A helical minibinder against a YcgL domain

This site asks a binder to cover exposed aromatic side chains on a set of strands while also accommodating the backbone groups and charged loop beside them. The target is the YcgL domain-containing protein DSZ28_05365 from Gammaproteobacteria. All structures here are modeled, and the effects on binding are estimates that no experiment has tested.

Target sequence: MKCFVYRSSRKPGAFLFVAERGEFSELPEALLKLFGTPEFSFEFPLTADRALKIGDAQEILEEIEKQGYFLQLPVEQEETGRR

Starting binder: SPEEARETVRRGRTMIALLYDDPKAAEFMLRRLRELMARGLGFDEVNREMDKAMDEADAIARASQ

Here is the predicted structure of the unmutated complex.
């Protein structure tokens, strides 16, 4: 599937993945408020066997199909120093 | 335009940083992005070429395991 990725203006490093460009109707209103106005970042072909840093591609694809979106919270590369 | 080129680079770097953990795969994608930008391609063409490059990047990542 073609996946459309949006970055968060309110939470740097958070990304929102959807199956249709500009379609956020499946997000809970409270979640969208915390995320802020989605800013289009990039699109890419998401397949079940894709080698993704953010998680298992098949699980991500299934989550988008099931609920209409996938939310990636900020990735902690060396998060021990943040808190 | 210069602004479009900057945005194209920003989007490509964001994609690579978010999607690729394997250093060889990430470097391959960064090299590809730099080559495409040196050609002066627009966002749509860069996006199409980067989509094609992802299959090669996946093969690189799998070979590193």
């Amino acid at each position: 599937m073609k996946c459309f990725v949006y970055r968060s203006s309110r939470k740097p490093g958070a990304f929102l993945f959807v199956a249709e460009r500009g379609e956020f109707s499946e997000l809970p209103e409270a979640l969208l408020k915390l995320f802020g106005t989605p800013e289009f970042s990039f699109e890419f072909p998401l397949t079940a066997d894709r080698a993704l840093k953010i998680g298992d591609a098949q699980e991500i694809l299934e989550e988008i199909e099931k609920q209409g979106y996938f939310l990636q919270l900020p990735v902690e590369q060396e998060e021990t120093g943040r808190r | 335009s210069p602004e479009e080129a900057r945005e194209t680079v920003r989007r490509g770097r964001t994609m690579i940083a978010l999607l690729y953990d394997d250093p060889k795969a990430a470097e391959f994608m960064l090299r590809r992005l730099r080559e495409l930008m040196a050609r002066g391609l627009g966002f749509d063409e860069v996006n199409r070429e980067m989509d094609k490059a992802m299959d090669e990047a996946d093969a690189i990542a799998r070979a590193s395991q």

The binder's first helix lies against target F15, F17, F42 and F44, and its third runs past target E43, P45 and R50. Every mutation is made on the running best, initially this starting binder.

Design 1 changes R to D at position 11, M to F at position 15 and Y to M at position 20. R11 rests on target F40 and S41, M15 on target F42, and Y20 grazes target A51 and K53. Per the run, the trio is predicted to compromise binding severely. No reliable pose emerges, and the causes cannot be separated.

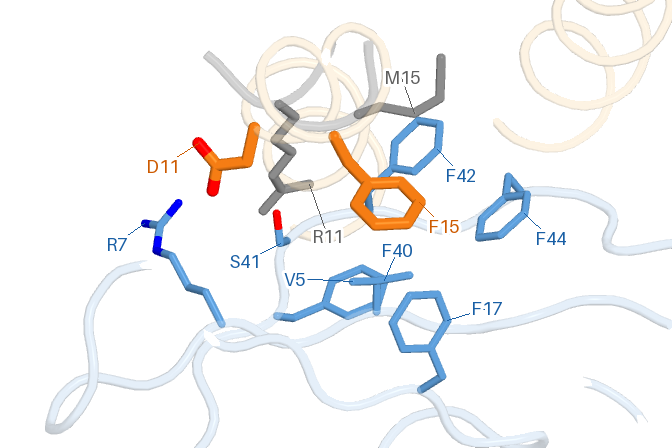
R to D at position 11 and M to F at position 15, with old side chains gray, new ones orange, and target residues including F40, S41 and F42 blue. Throughout, dashed lines are the polar contacts of just the one model drawn; the text follows the consensus of the predictions, so the two can differ.

Design 2 changes R to Y at position 11, L to M at position 18 and D to E at position 58. L18 sits among target F15, F17, F42 and I54, while D58 forms a salt bridge with target R50. Looking at these mutations, the predicted verdict is strongly unfavorable. The binder has no dependable placement, leaving no contacts to interpret.

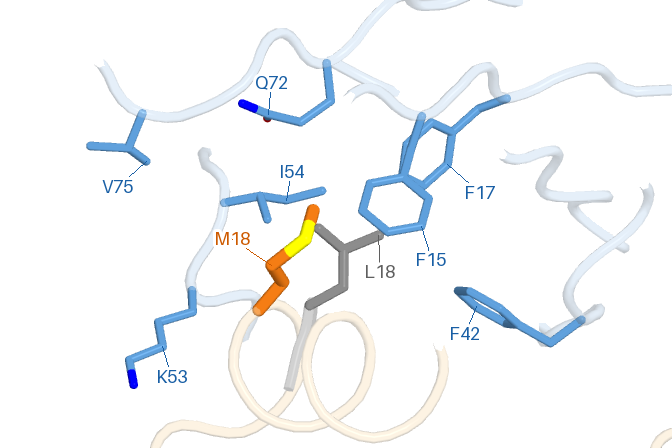
L to M at position 18, with target F15, F17, F42 and I54.

Design 3 changes L to M at position 19, F to L at position 43 and A to L at position 61. L19 contacts target F42, F44 and L52, while F43 and A61 brush target F40 and A51, respectively. Carrying these, the modeled complex appears less stable than the running best. M19 keeps a backbone hydrogen bond with target K53 but trades L52 for F17, and binder M54 leaves target P45. Methionine may fit less snugly, though it is not tested alone.

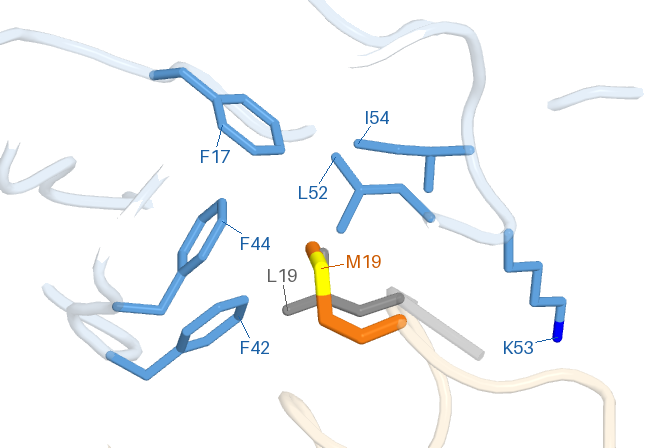
L to M at position 19, with target F17, F42, F44 and L52.

Design 4 changes only R to F at position 11, on the first helix beside target F40 and S41. The mutation is predicted to compromise binding sharply. No credible pose remains, perhaps because a rigid ring cannot fit where flexible arginine does.

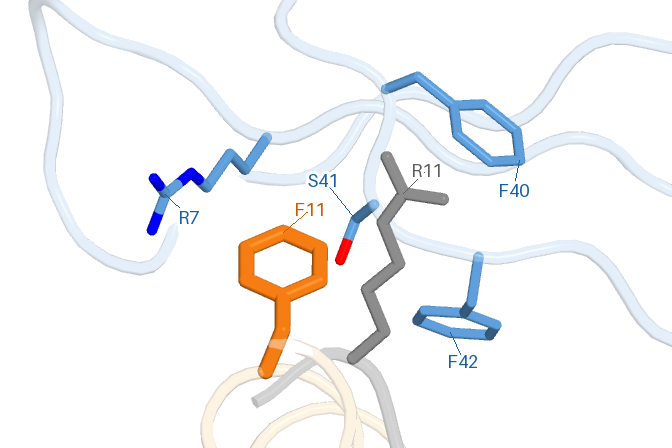
R to F at position 11, overlaid on the earlier pose near target F40 and S41.

Design 5 changes L to I at position 18, L to T at position 19 and F to H at position 43. Both leucines cover the target's aromatic patch, and F43 skims target F40. The computed verdict is strongly unfavorable. The pose is unresolved; beta-branched replacements may cover the patch poorly, but no mutation is isolated.

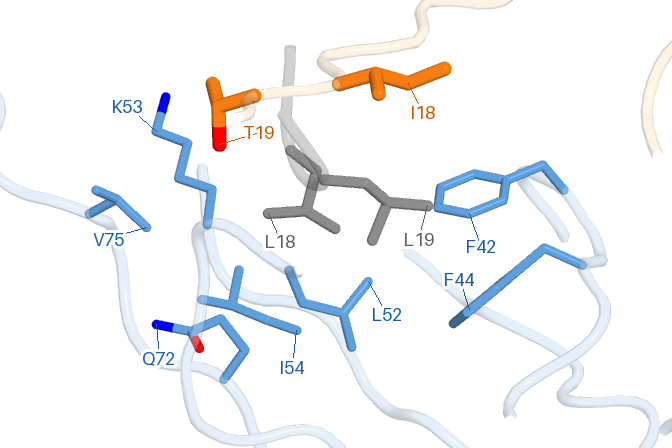
L to I at position 18 and L to T at position 19, overlaid on the earlier pose near target F42, F44 and I54.

Design 6 changes R to I at position 11, T to D at position 14 and N to R at position 47. R11 meets target F40 and S41, T14 touches target F15 and F42, and N47 hydrogen-bonds to target E43. The modeled complex appears about as stable as the running best, which is retained. In a shifted pose, I11 makes only glancing contact, D14 hydrogen-bonds to target S41, and R47 lies on target F40 near the like-charged R21. Binder L19 loses target L52 and binder D51 loses target K2, so gains and losses may cancel.

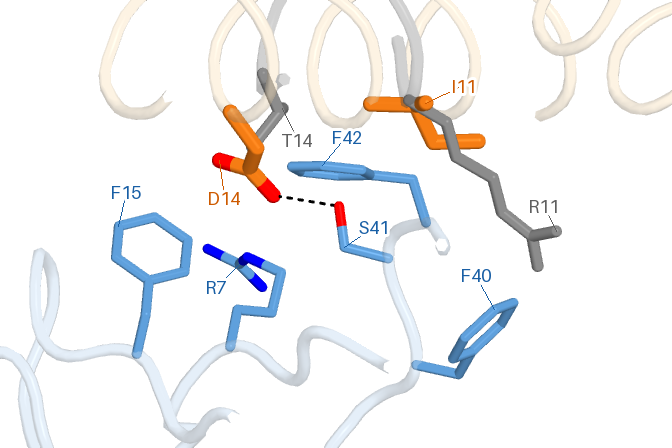
R to I at position 11 and T to D at position 14, with target F15, S41 and F42.

Design 7 changes only M to F at position 15, which leans on target F42. Per the run, this is expected to compromise binding badly. The model finds no convincing pose, suggesting too little room for a ring despite the aromatic neighbor.

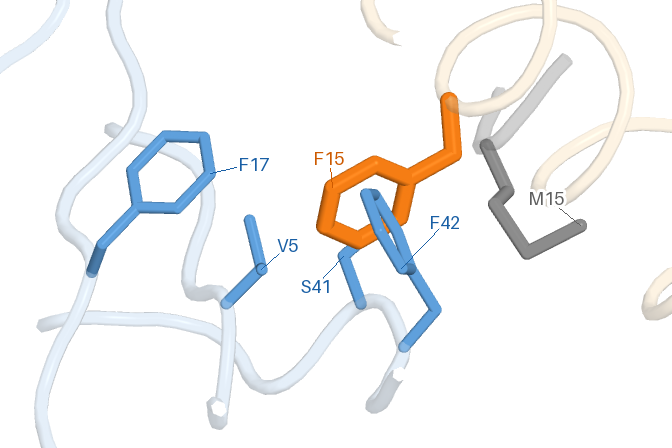
M to F at position 15, overlaid on the earlier pose near target F17 and F42.

Design 8 changes T to Y at position 14, M to W at position 15 and L to M at position 19. All three original residues touch target F42. The predicted binding verdict is unfavorable. The binder docks differently, with Y14 on target L73, W15 among target L27, L31 and Y69, and M19 by target L34 and F35. The added bulk may exclude it from the original site.

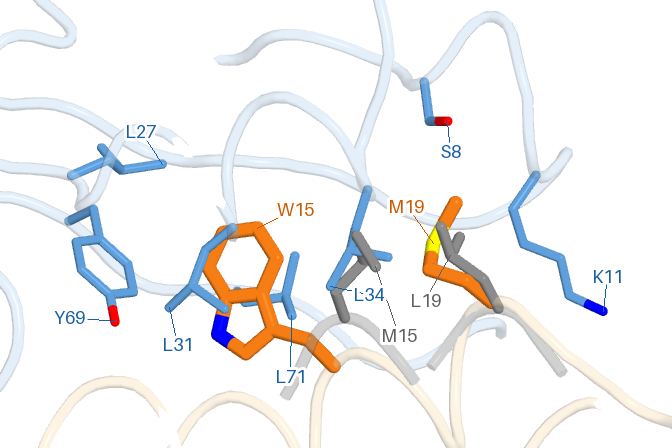
M to W at position 15 and L to M at position 19, with the old binder overlaid on the new pose near target L27, L31 and L34.

Design 9 changes D to N at position 51, a third-helix residue that pairs with target K2 and rests on target P45. Carrying it, the modeled complex appears far more stable, and this becomes the running best. N51 gives up the salt bridge, hydrogen-bonds to the backbone of target E43 and contacts F44 and P45. Binder F43 and N47 gain target F42, while binder R11 loses target F40 and T14 loses target F42. The likely advantage is that an amide can donate a hydrogen bond to a backbone carbonyl, which a carboxylate cannot.

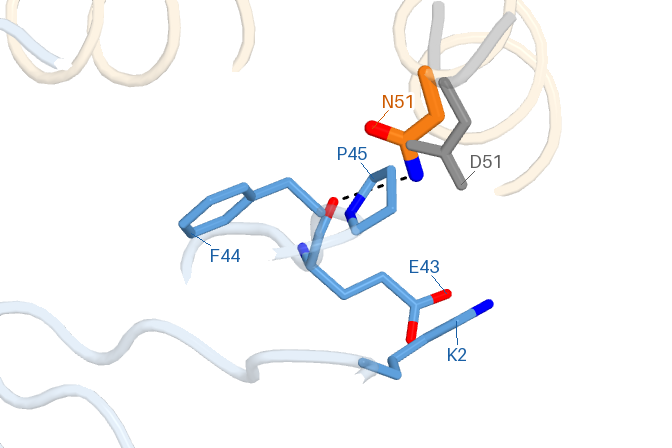
D to N at position 51, with target K2, E43, F44 and P45.

Design 10 changes D to N at position 58, where the aspartate pairs with target R50 and hydrogen-bonds to the backbone of target A51. This is predicted to compromise binding. N58 only grazes both partners, suggesting that the negative charge helps hold this loop.

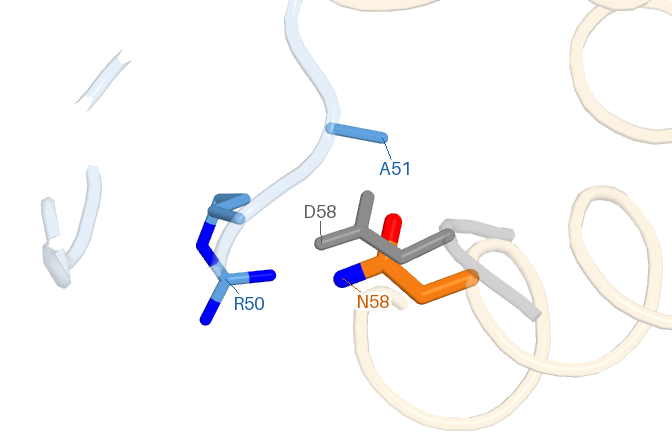
D to N at position 58, with target R50 and A51.

Design 11 changes R to L at position 11, D to Y at position 21 and D to I at position 58. R11 now bonds to the backbone of target S41, loop residue D21 touches target K53, and D58 holds target R50. The computed verdict is strongly unfavorable. No trustworthy pose results; losing the salt bridge plausibly contributes, though the other mutations may too.

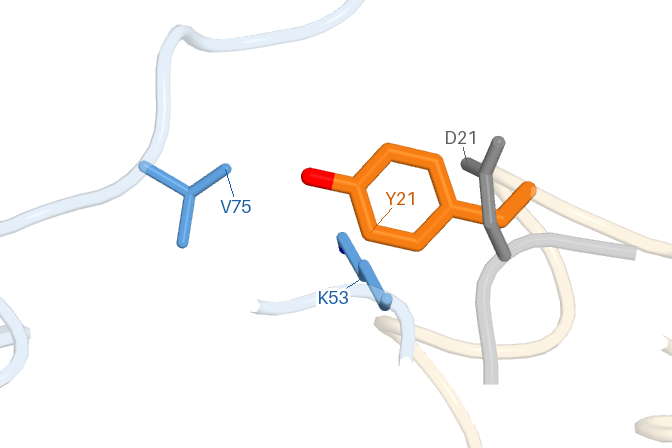
D to Y at position 21, overlaid on the earlier pose near target K53 and V75.

Design 12 changes F to M at position 43, whose ring now lies against target S41 and F42. The modeled complex appears about as stable as the running best, and the mutation is not kept. M43 makes no lasting target contact, while binder R11 shifts its hydrogen bond to target F40, possibly compensating.

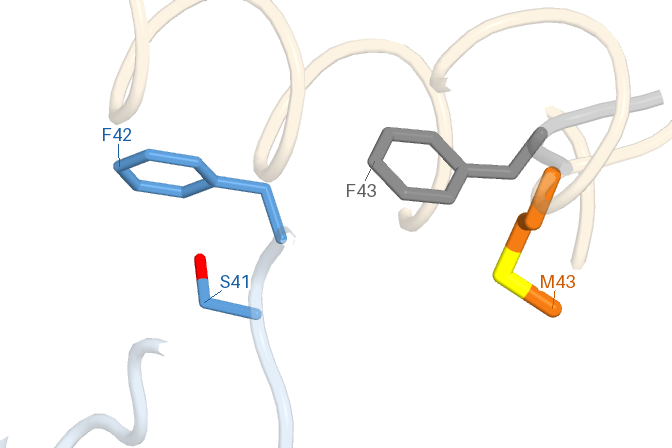
F to M at position 43, with target S41 and F42.

Design 13 changes F to I at position 43, taking the same ring off target S41 and F42. The predicted effect is roughly neutral, so F43 stays. I43 also loses steady contact and binder R11 again reaches target F40, suggesting that the ring is dispensable.

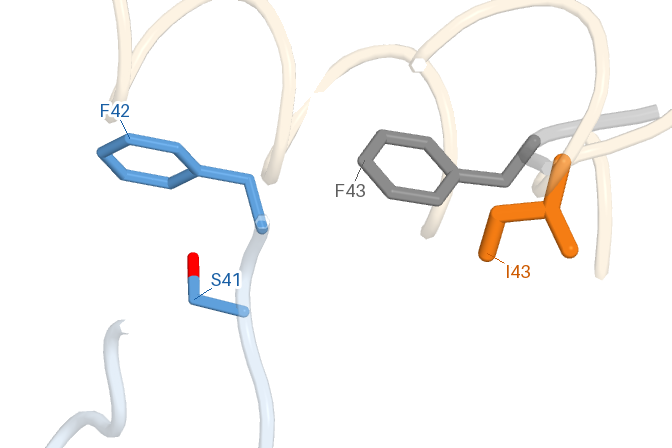
F to I at position 43, with target S41 and F42.

Design 14 changes G to M at position 12, A to I at position 17 and A to R at position 26. G12 and A26 make no steady contact, while A17 bonds to target K53 through its backbone. The predicted verdict is favorable, and all three join the running best. M12 reaches target F42 as binder N47 leaves it, I17 keeps the backbone bond, and second-helix R26 sits near the like-charged target K53. Extra nonpolar coverage and a helix relieved of glycine could explain the gain, but neither is isolated.

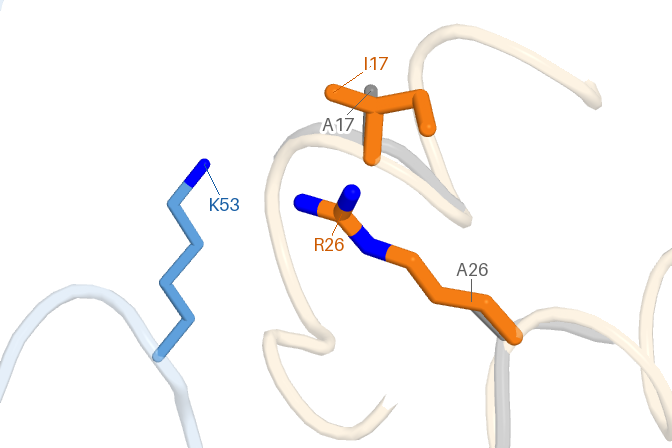
A to I at position 17 and A to R at position 26, with target K53.

Design 15 changes I to V at position 17, the backbone partner of target K53. The modeled complex appears about as stable as the running best, which keeps I17. V17 preserves the hydrogen bond, presumably because it depends little on the side chain.

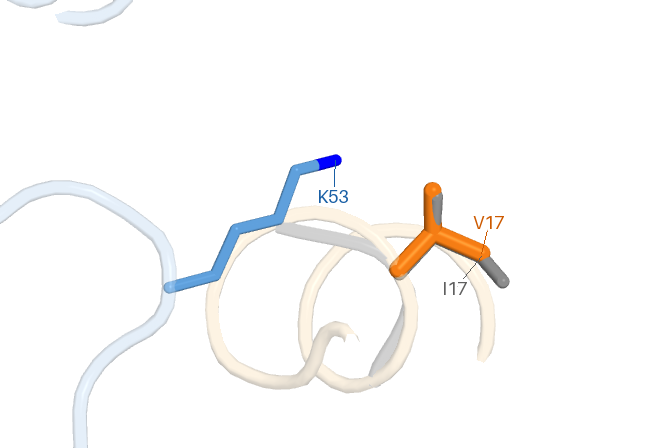
I to V at position 17, with target K53.

Design 16 changes L to S at position 18, amid target F15, F17, F42 and I54. Per the run, this is predicted to compromise binding severely. No well-defined pose survives, probably because small, polar serine leaves the hydrophobic hollow unfilled.

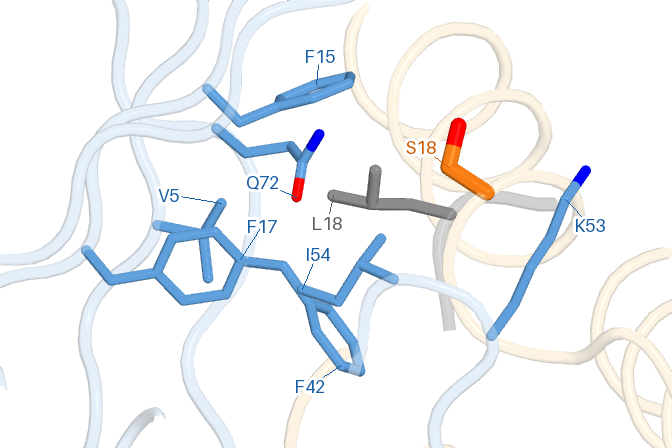
L to S at position 18, with target F15, F17, F42 and I54.

Design 17 changes N to H at position 51, which bonds to the backbone of target E43 and touches F44 and P45. The computed verdict is strongly unfavorable. H51 keeps those contacts and also presses on target E43, while binder L19 loses target F42. The larger ring may disturb the fit, but the contacts do not explain so large a drop.

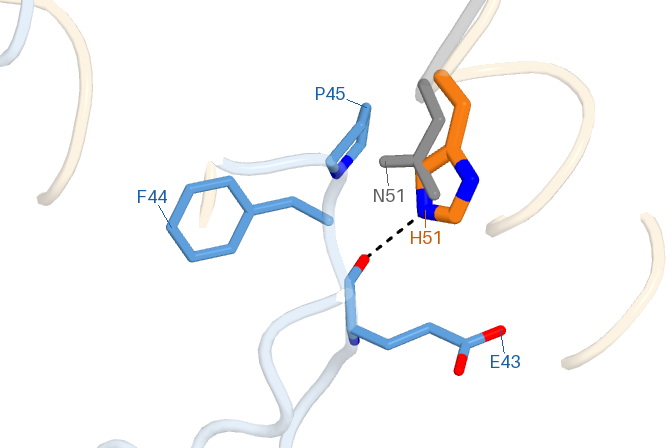
N to H at position 51, with target E43, F44 and P45.

Design 18 repeats D to N at position 58 on the updated running best, where D58 still engages target R50 and A51. The modeled complex appears far less stable. N58 again only brushes them, and a new contact from binder F43 to target F40 seemingly cannot replace the salt bridge.

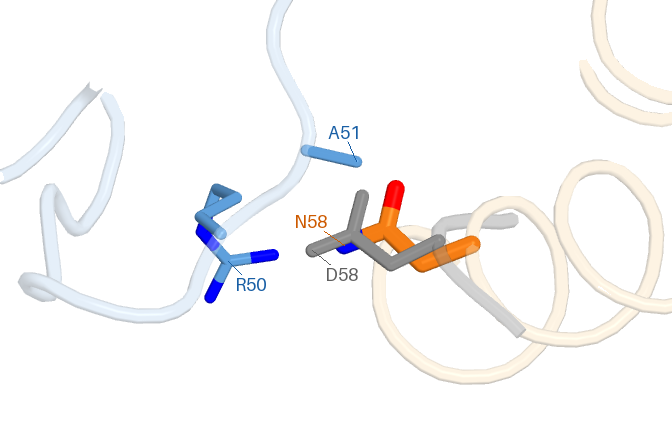
D to N at position 58, with target R50 and A51.

The overall best is design 14, predicted to bind far better than the start, with a confidently modeled interface. It carries G to M at position 12, A to I at position 17, A to R at position 26 and D to N at position 51.

Final binder: SPEEARETVRRMRTMIILLYDDPKAREFMLRRLRELMARGLGFDEVNREMNKAMDEADAIARASQ

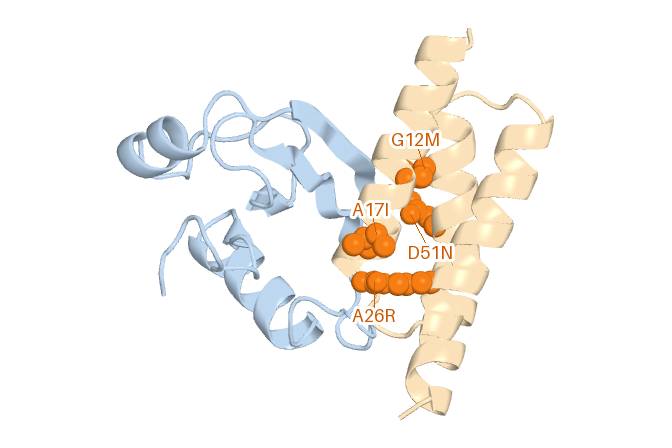
The final complex, with the target pale blue, the binder pale orange and side chains that differ from the start as orange spheres.

The predictions favor a first helix that covers the target's phenylalanines with nonaromatic, hydrophobic side chains: L18 among target F15, F17, F42 and I54, L19 across target F42, F44 and L52, and M15 on target F42. The backbones of binder positions 17 and 19 hold target K53. On the third helix, they favor a compact neutral amide at position 51 for the backbone of target E43, and aspartate at position 58 for target R50, which binder M54 and D55 also contact. M12, I17 and R26 are supported only as a group. Position 17 tolerates valine, and position 43 methionine or isoleucine. The predictions argue against phenylalanine at binder positions 11 or 15, serine at 18, histidine at 51 and removal of the charge at 58.